The target was an HTH cro/C1-type domain-containing protein from Bacillota.

Target sequence: MKNLIREKRKELKLSQEELANTAGVTRQTINAIENEKYDPSLKLAFQLAAILHIRVDQLFIFGDERDDQY

Starting antibody Fv, numbered sequentially along each chain: VH: EVQLVQSGAEVKKPGESLKISCKGSGYDFTTHDIGWVRQMPGKGLEWMGMIYTLSGKTYYSEKFKVQVTISADKSISTAYLQWSSLKASDTAMYYCARDSDSSDFVYEYWGQGTLVTVSS VL: DIVMTQTPLSLSVTPGQPASISCRSSQSLLHSGGITYLHWYLQKPGQSPQLLIYEASNRASGVPDRFSGSGSGTDFTLKISRVEAEDVGVYYCMQSAVNSYTFGQGTKVEIK

Modelled complex:
Amino acid sequence: MKNLIREKRKELKLSQEELANTAGVTRQTINAIENEKYDPSLKLAFQLAAILHIRVDQLFIFGDERDDQY
Amino acid sequence: EVQLVQSGAEVKKPGESLKISCKGSGYDFTTHDIGWVRQMPGKGLEWMGMIYTLSGKTYYSEKFKVQVTISADKSISTAYLQWSSLKASDTAMYYCARDSDSSDFVYEYWGQGTLVTVSS
Amino acid sequence: DIVMTQTPLSLSVTPGQPASISCRSSQSLLHSGGITYLHWYLQKPGQSPQLLIYEASNRASGVPDRFSGSGSGTDFTLKISRVEAEDVGVYYCMQSAVNSYTFGQGTKVEIK
Repeated sequence: MKNLIREKRKELKLSQEELANTAGVTRQTINAIENEKYDPSLKLAFQLAAILHIRVDQLFIFGDERDDQY
Repeated sequence: EVQLVQSGAEVKKPGESLKISCKGSGYDFTTHDIGWVRQMPGKGLEWMGMIYTLSGKTYYSEKFKVQVTISADKSISTAYLQWSSLKASDTAMYYCARDSDSSDFVYEYWGQGTLVTVSS
Repeated sequence: DIVMTQTPLSLSVTPGQPASISCRSSQSLLHSGGITYLHWYLQKPGQSPQLLIYEASNRASGVPDRFSGSGSGTDFTLKISRVEAEDVGVYYCMQSAVNSYTFGQGTKVEIK
């Protein structure tokens, strides 16, 4: 799933490690989500959105590229 | 492997427009940003700005923010640097660069550069 | 903007001898998370810049261990323990501590 996590955390000068620590996950989990290798749980998605000061439906991009898949 | 391939050298006259390109390959173009760096003849490196390739959001050095436009077309994995009206002082080498896999705040992958020559 | 000042601007070195390049920033490059956003690049003659050191002291992939970075706050040093012919070029420090990145003026390293 395409997402703005990398952009939004870089605007806040947060490394993957710093974001992961705040969200209670591993850096590898953040990296996998950023590279579209892993979709977060709904709870994790809302946590990331809150940390990054953005609505979850603006942080994650779903639809146009994958209308028939999700 | 990650590659950034830039458009070829340009010879222009003052007042002409120009758009140069930087095509990324070997990675998902929308998962990394692209920065632009100027090097005037015989001079050092100057950061011009960058683009987040997924959203299209741009950041400019104060020096360059009214002089150039940075854009991208994610459907063809290509970033652009554009002038509406070139000046002789725009004569320089222009590099595009992508951030490191090890650190988001440093450029590791660089294009070969595009030489722009603006003369009357 | 953060001003980056390199010294010396030019350096002639006998092969096998050490070299040291200084970079000073107009304000601290330490981020609240403990990361120092100071990086070193080498531009060999006729080539694009290449990353040597990131975050003050980490060598980039494929960079020989004769290159080392040190320093903190506003004062940083790049050291080459034994200069080789392939090390010729211009060395730049760069800060990314704020959104407007800046480079030092460059240090030209030549072999004598």

All structures and effects on binding were predicted computationally, and none was measured.

## Mutant 1

The heavy-chain mutations D28Y and D101Y left predicted binding essentially unchanged from the starting antibody, which served as the first parent sequence. In CDR-H1, D28 had formed a salt bridge with target K2 but lay near the like charge of target E36. Y28 instead rested against target R66 and Y70, and neighbouring residues gained backbone hydrogen bonds to the target's C-terminal tail. In CDR-H3, Y101 turned a marginal contact with target R27 into a backbone hydrogen bond. These exchanges brought no net benefit, and neither mutation was kept.

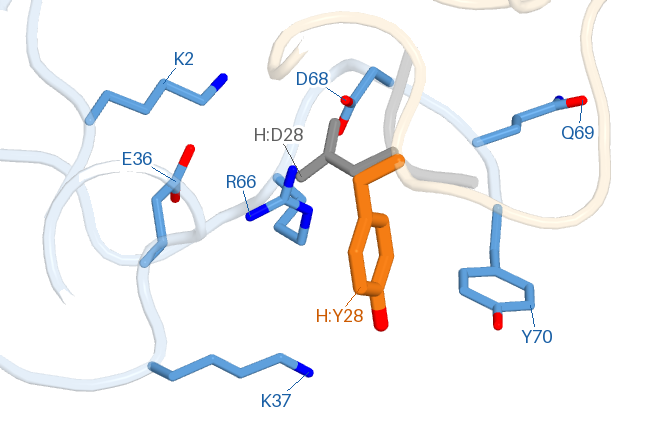
Heavy-chain D28Y, with the old side chain in gray, the new one in orange and target residues, including K2, E36, R66 and Y70, in blue. Each close-up shows one of several predicted models, with close polar atoms joined by dashes; the description keeps to bonds found in a majority of the models.

## Mutant 2

Predicted binding was reduced by heavy-chain Y52R and D104G. In CDR-H2, Y52 had lain against target E7 and K10, whereas R52 kept only the K10 contact and brought two positive charges together. In CDR-H3, G104 retained a backbone hydrogen bond to target K10 but lost the aspartate's salt bridges to target R6 and R9. The antibody also shifted on the target. Both mutations plausibly made it a poorer match for this basic patch, and they were discarded.

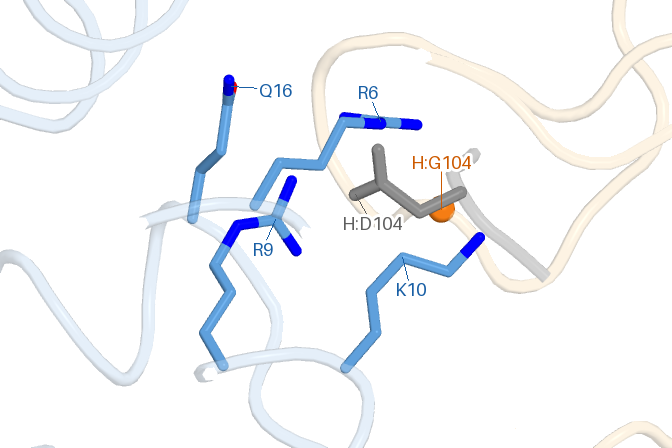
Heavy-chain D104G beside target R6, R9, K10 and Q16.

## Mutant 3

Heavy-chain H32W with D104H produced a large predicted loss and was not retained. H32 in CDR-H1 had only grazed target R6 and N35, while D104 had paired with target R6 and R9. The mutant could not be placed reliably on the target, so its contacts were unknown. Loss of the negative charge, crowding by tryptophan or both may have been responsible.

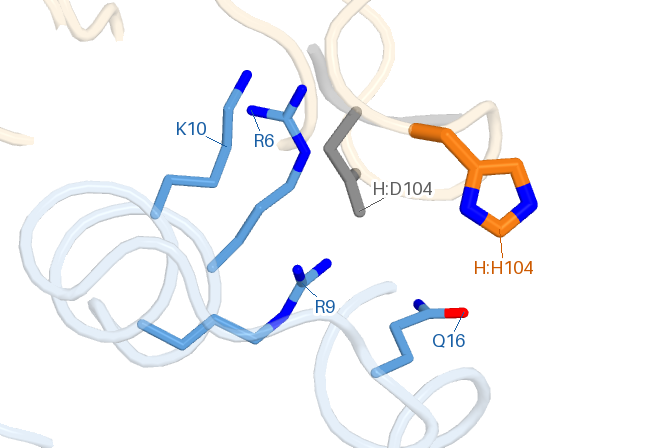
Heavy-chain D104H laid onto the parent pose, near target R6, R9 and K10.

## Mutant 4

The heavy-chain pair T30S and Y52S came out far behind in the prediction. In the parent sequence, which was kept, T30 hydrogen-bonded to target K2 and the Y52 ring covered target E7 and K10. No dependable binding orientation emerged for the mutant. Serine preserves a hydroxyl at both sites but cannot replace an aromatic surface, which offered one possible explanation.

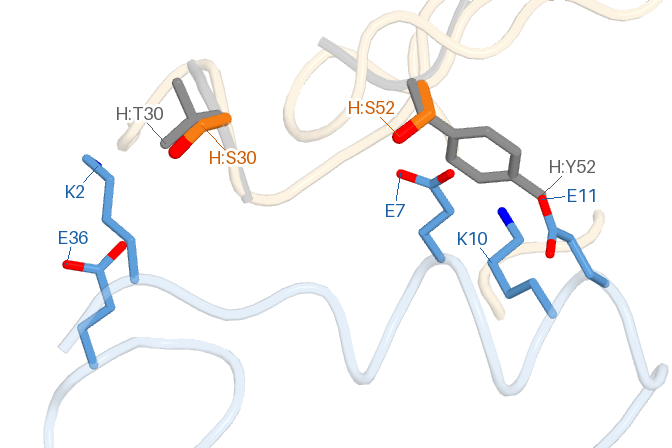
Heavy-chain Y52S and T30S superimposed on the parent pose, with target K2, E7, K10 and E11.

## Mutant 5

Combining heavy-chain T30E and D33Q with light-chain V98D was expected to reduce affinity sharply. Heavy-chain D33 in CDR-H1 had formed salt bridges with target R6 and K10, which neutral glutamine cannot make. The other mutations added acids at a hydrogen-bond partner of target K2 and at a CDR-L3 site bordering target K13. The modelled complex was too uncertain to separate these effects, and all three mutations were dropped.

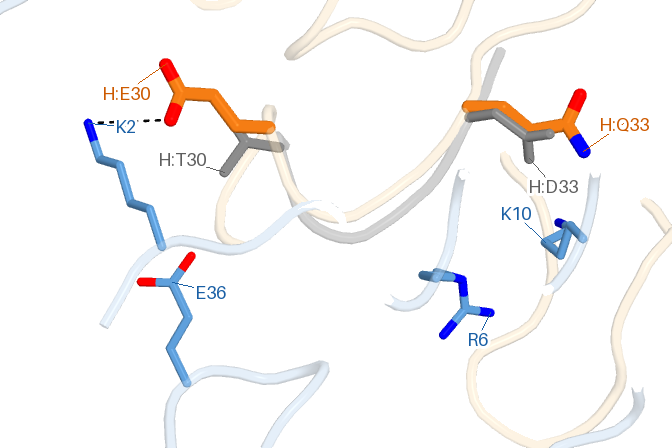
Heavy-chain T30E and D33Q with target K2, R6, K10 and E36.

## Mutant 6

With heavy-chain T31A, Y52F and D104T, predicted binding stayed about level. A31 preserved the backbone hydrogen bond to target R6, and F52 covered target E7 and K10 as tyrosine had. T104 gave up two salt bridges but lay against target R6, R9 and K10, hydrogen-bonded to R9 and kept the backbone bond to K10. It also removed a negative charge near target E34, which may have helped to compensate. The parent sequence was retained.

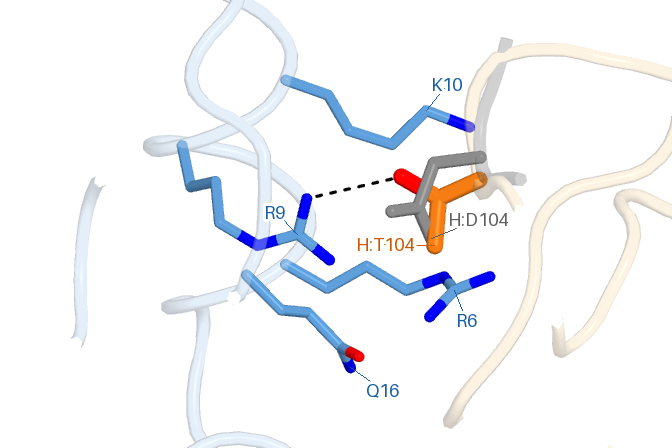
Heavy-chain D104T among target R6, R9, K10 and Q16.

## Mutant 7

A large predicted loss followed heavy-chain F105N and light-chain H31Y, and both were rejected. F105 in CDR-H3 had rested on target K10 and K13. H31 in CDR-L1 had also touched target K13 and hydrogen-bonded to its backbone. The mutant gave no trustworthy pose, but a small polar asparagine would probably cover the hydrocarbon stems of these lysines less well than phenylalanine.

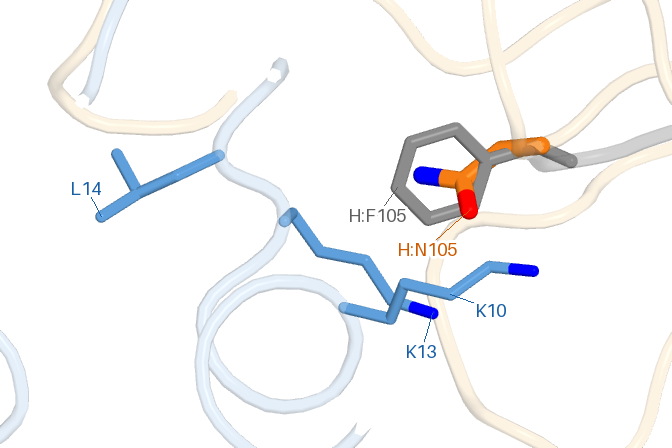
Heavy-chain F105N next to target K10, K13 and L14.

## Mutant 8

Heavy-chain D33H and D99W greatly reduced predicted binding. The two aspartates, in CDR-H1 and CDR-H3, had each formed salt bridges with both target R6 and K10. Their replacement removed two negative charges and introduced bulky rings, probably disrupting this shared network, although no reliable complex was obtained to show it. Neither mutation was carried forward.

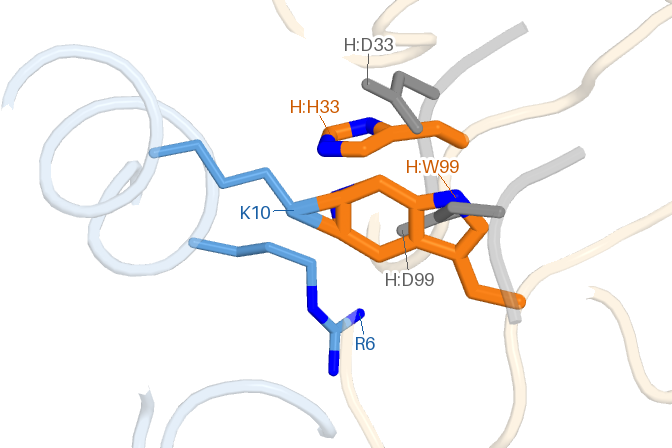
Heavy-chain D33H and D99W with target R6 and K10.

## Mutant 9

The mutant carrying heavy-chain Y52N and D104E and light-chain Y37N fell far behind in the prediction and was set aside. Y52N removed the ring beside target E7 and K10, D104E lengthened the acid facing target R6 and R9, and Y37N altered a CDR-L1 residue in faint contact with target K13. The new contacts could not be established. Conserving the charge at heavy-chain position 104 was evidently insufficient in this combination.

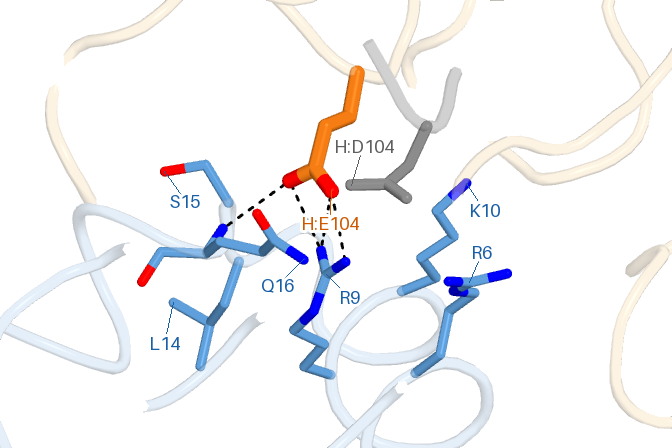
Heavy-chain D104E with nearby target residues, including R6, R9 and K10.

## Mutant 10

Heavy-chain T31K and Y52F greatly improved predicted binding. K31 kept the threonine's backbone hydrogen bond to target R6, extended along target N35 and E36, and formed a salt bridge with E36. F52 touched target E11 in addition to E7 and K10. Elsewhere, heavy-chain S55 gained a backbone hydrogen bond to target E7, while heavy-chain T30 lost its bond to target K2.

The new charge pair was a plausible source of the gain, since Y52F had also appeared in the neutral mutant 6, but neither mutation was tested alone. This mutant became the parent sequence.

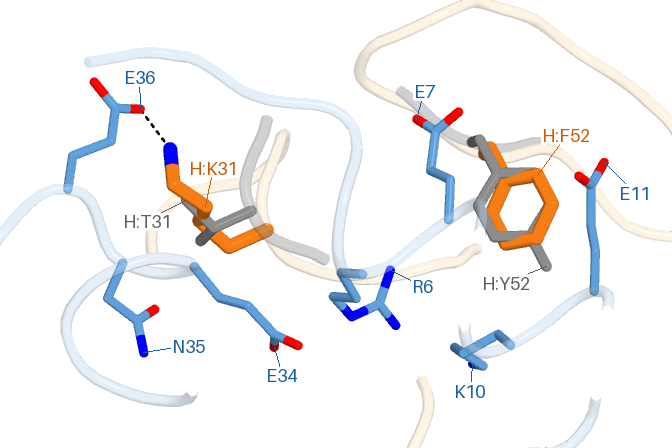
Heavy-chain T31K and Y52F with target R6, E7, K10, E11, N35 and E36.

## Mutant 11

The light-chain mutations I35H and Y37H, both in CDR-L1, gave a predicted gain. H35 only skimmed target S15 and E18, as isoleucine had, and H37 did not maintain the tyrosine's faint contacts with target K13 and E18. Light-chain N99 gained a hydrogen bond to the backbone of target E11. Contacts at the mutated sites did not explain the gain, which may have been indirect. Both histidines entered the parent sequence.

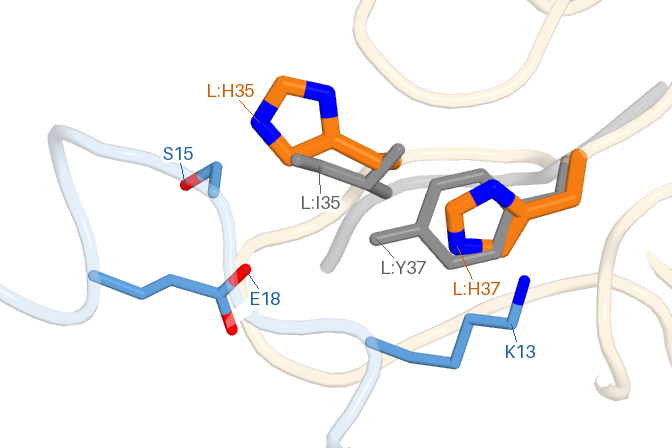
Light-chain I35H and Y37H near target K13, S15 and E18.

## Mutant 12

Heavy-chain K31L with light-chain H31Y and S32I was expected to reduce affinity. The leucine kept the contacts with target R6 and N35 but lost the salt bridge to target E36. In the light chain, Y31 still touched target K13 without bonding to its backbone, and I32 lost the serine's hydrogen bond to target E18. Hydrogen bonds to target E7 and E11 also disappeared elsewhere. The combined loss of polar contacts probably accounted for the result, and the parent sequence stood.

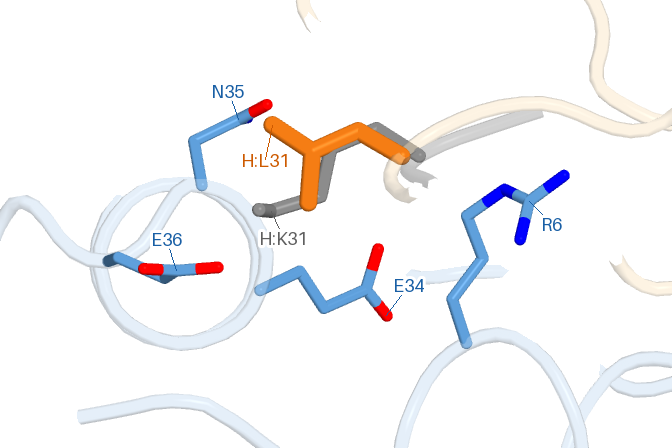
Heavy-chain K31L beside target R6, E34, N35 and E36.

## Mutant 13

Predicted binding was strongly reduced by heavy-chain K31E and light-chain H31F, and neither was kept. The antibody shifted, and heavy-chain E31 paired with target K37 in place of E36, as might follow from repulsion between two glutamates. Light-chain F31 stayed against target K13 but could not form the histidine's hydrogen bond. In CDR-H2, F52 lost contact with target E11, and L54 lost its interactions with target L4 and E7.

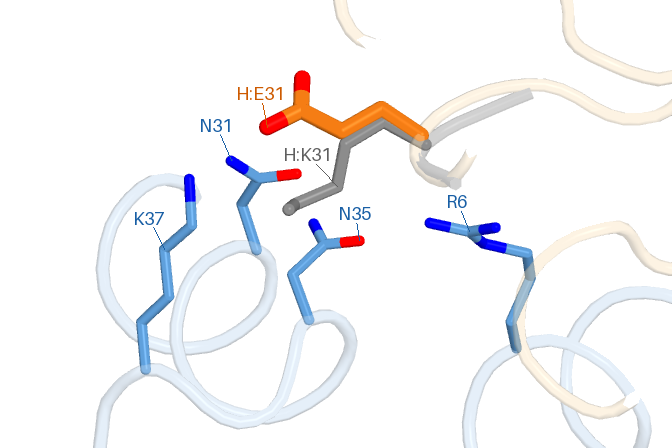
Heavy-chain K31E, with the parent antibody laid onto the new pose, near target R6, N31, N35 and K37.

## Mutant 14

Heavy-chain T53F and D99Y led to a large predicted loss. Position 53 in CDR-H2 made only glancing target contacts before and after mutation. Y99 lay against target K10 but lacked the aspartate's salt bridges to target R6 and K10. Together with mutant 8, this suggested a need for an acid at heavy-chain position 99, although both mutants carried a second mutation. The parent sequence was kept.

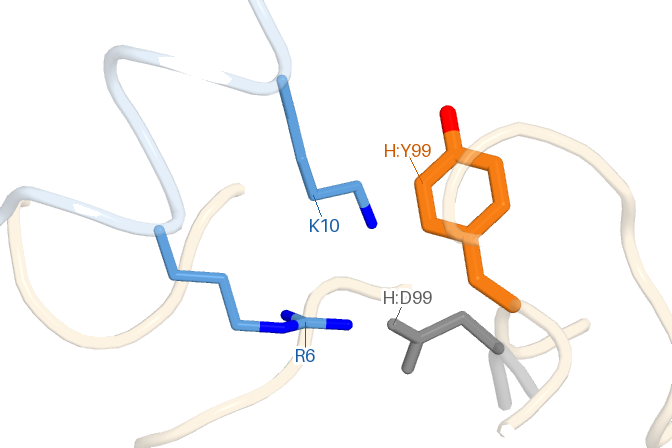
Heavy-chain D99Y facing target R6 and K10.

## Mutant 15

Heavy-chain F52Y and V106A, together with light-chain S96T, came out ahead in the prediction. The restored Y52 contacted target E7, K10 and E11 just as phenylalanine had, and neither residue at position 106 in CDR-H3 made lasting contact with the target. In CDR-L3, T96 preserved the backbone hydrogen bond to target K13. Light-chain H35 and H37 now settled against target S15 and K13, respectively. A subtle loop adjustment may have been responsible, but it could not be traced to one mutation. All three were carried into the parent sequence.

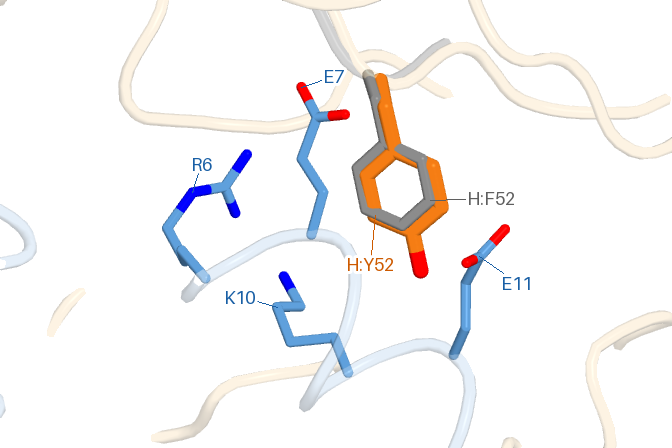
Heavy-chain F52Y with target R6, E7, K10 and E11.

## Mutant 16

Heavy-chain S55T and the light-chain reversion T96S were expected to reduce affinity substantially. T55 kept the serine's contact with target L4 and its side-chain hydrogen bond to target E7, but heavy-chain positions 54 and 55 both lost their backbone hydrogen bonds to E7. Light-chain S96 still bonded to target K13. Light-chain H31 gained contacts with target L12, L14 and E18, while light-chain S32 lost its bond to E18. The branched threonine may have disturbed the CDR-H2 turn, though the reversion could also have contributed. Neither was adopted.

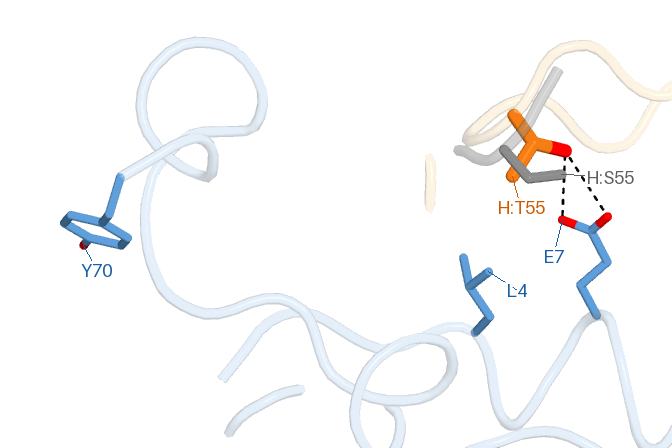
Heavy-chain S55T near target L4, E7 and Y70.

## Mutant 17

Heavy-chain T53N with light-chain H37F reduced predicted binding. N53, like threonine, scarcely reached target E7, and F37 lay against target K13 as histidine had. The only evident loss was the hydrogen bond between light-chain S32 and target E18, so the mutated residues' own contacts left the result unexplained. The parent sequence was retained.

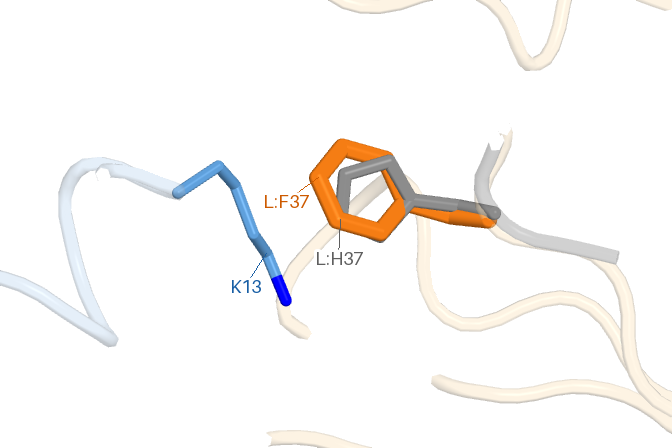
Light-chain H37F beside target K13.

## Final design and predicted preferences

The best design was mutant 15, which came out far ahead of the starting antibody in the prediction and had a confidently modelled interface. It differed from the start by heavy-chain T31K and V106A and light-chain I35H, Y37H and S96T.

Final sequence: VH: EVQLVQSGAEVKKPGESLKISCKGSGYDFTKHDIGWVRQMPGKGLEWMGMIYTLSGKTYYSEKFKVQVTISADKSISTAYLQWSSLKASDTAMYYCARDSDSSDFAYEYWGQGTLVTVSS VL: DIVMTQTPLSLSVTPGQPASISCRSSQSLLHSGGHTHLHWYLQKPGQSPQLLIYEASNRASGVPDRFSGSGSGTDFTLKISRVEAEDVGVYYCMQTAVNSYTFGQGTKVEIK

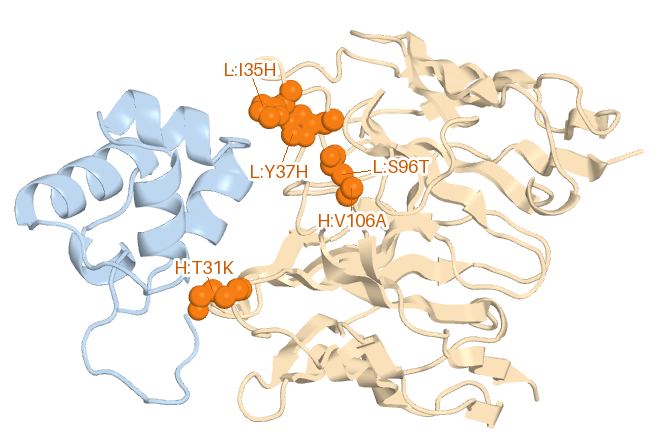
The final complex, with the target in pale blue, the antibody in pale orange and side chains that differ from the start as orange spheres.

The predictions favored a binder that matched the target's basic and acidic patches separately, although every preference was inferred from mutations made in combination. Heavy-chain D33 and D99 paired with the helical target residues R6 and K10, and heavy-chain D104 paired with target R9. Threonine was tolerated at position 104 in one combination, whereas glycine, histidine and glutamate appeared only in mutants that fell behind. The target's acids were met by lysines, with heavy-chain K31 reaching E36 and heavy-chain K57 reaching E11, which also hydrogen-bonded to heavy-chain Y59.

Around these charge pairs, the predictions favored aromatic rings along the target's long side chains: tyrosine or phenylalanine at heavy-chain position 52 over target E7, K10 and E11, and heavy-chain F105 over target K10 and K13. Serine suited heavy-chain position 55 and light-chain position 32, which hydrogen-bonded to target E7 and E18, respectively. Light-chain H31, H35, H37, T96 and N99 supplied a polar surface for the target loop containing K13 and S15.

The predictions argued against removing the acids at heavy-chain positions 33 and 99, giving up the rings at heavy-chain positions 52 and 105, or neutralizing or reversing the charge of heavy-chain K31. They also disfavored every mutant that put tyrosine or phenylalanine in place of light-chain H31, and those that lost the CDR-H2 backbone hydrogen bonds to target E7.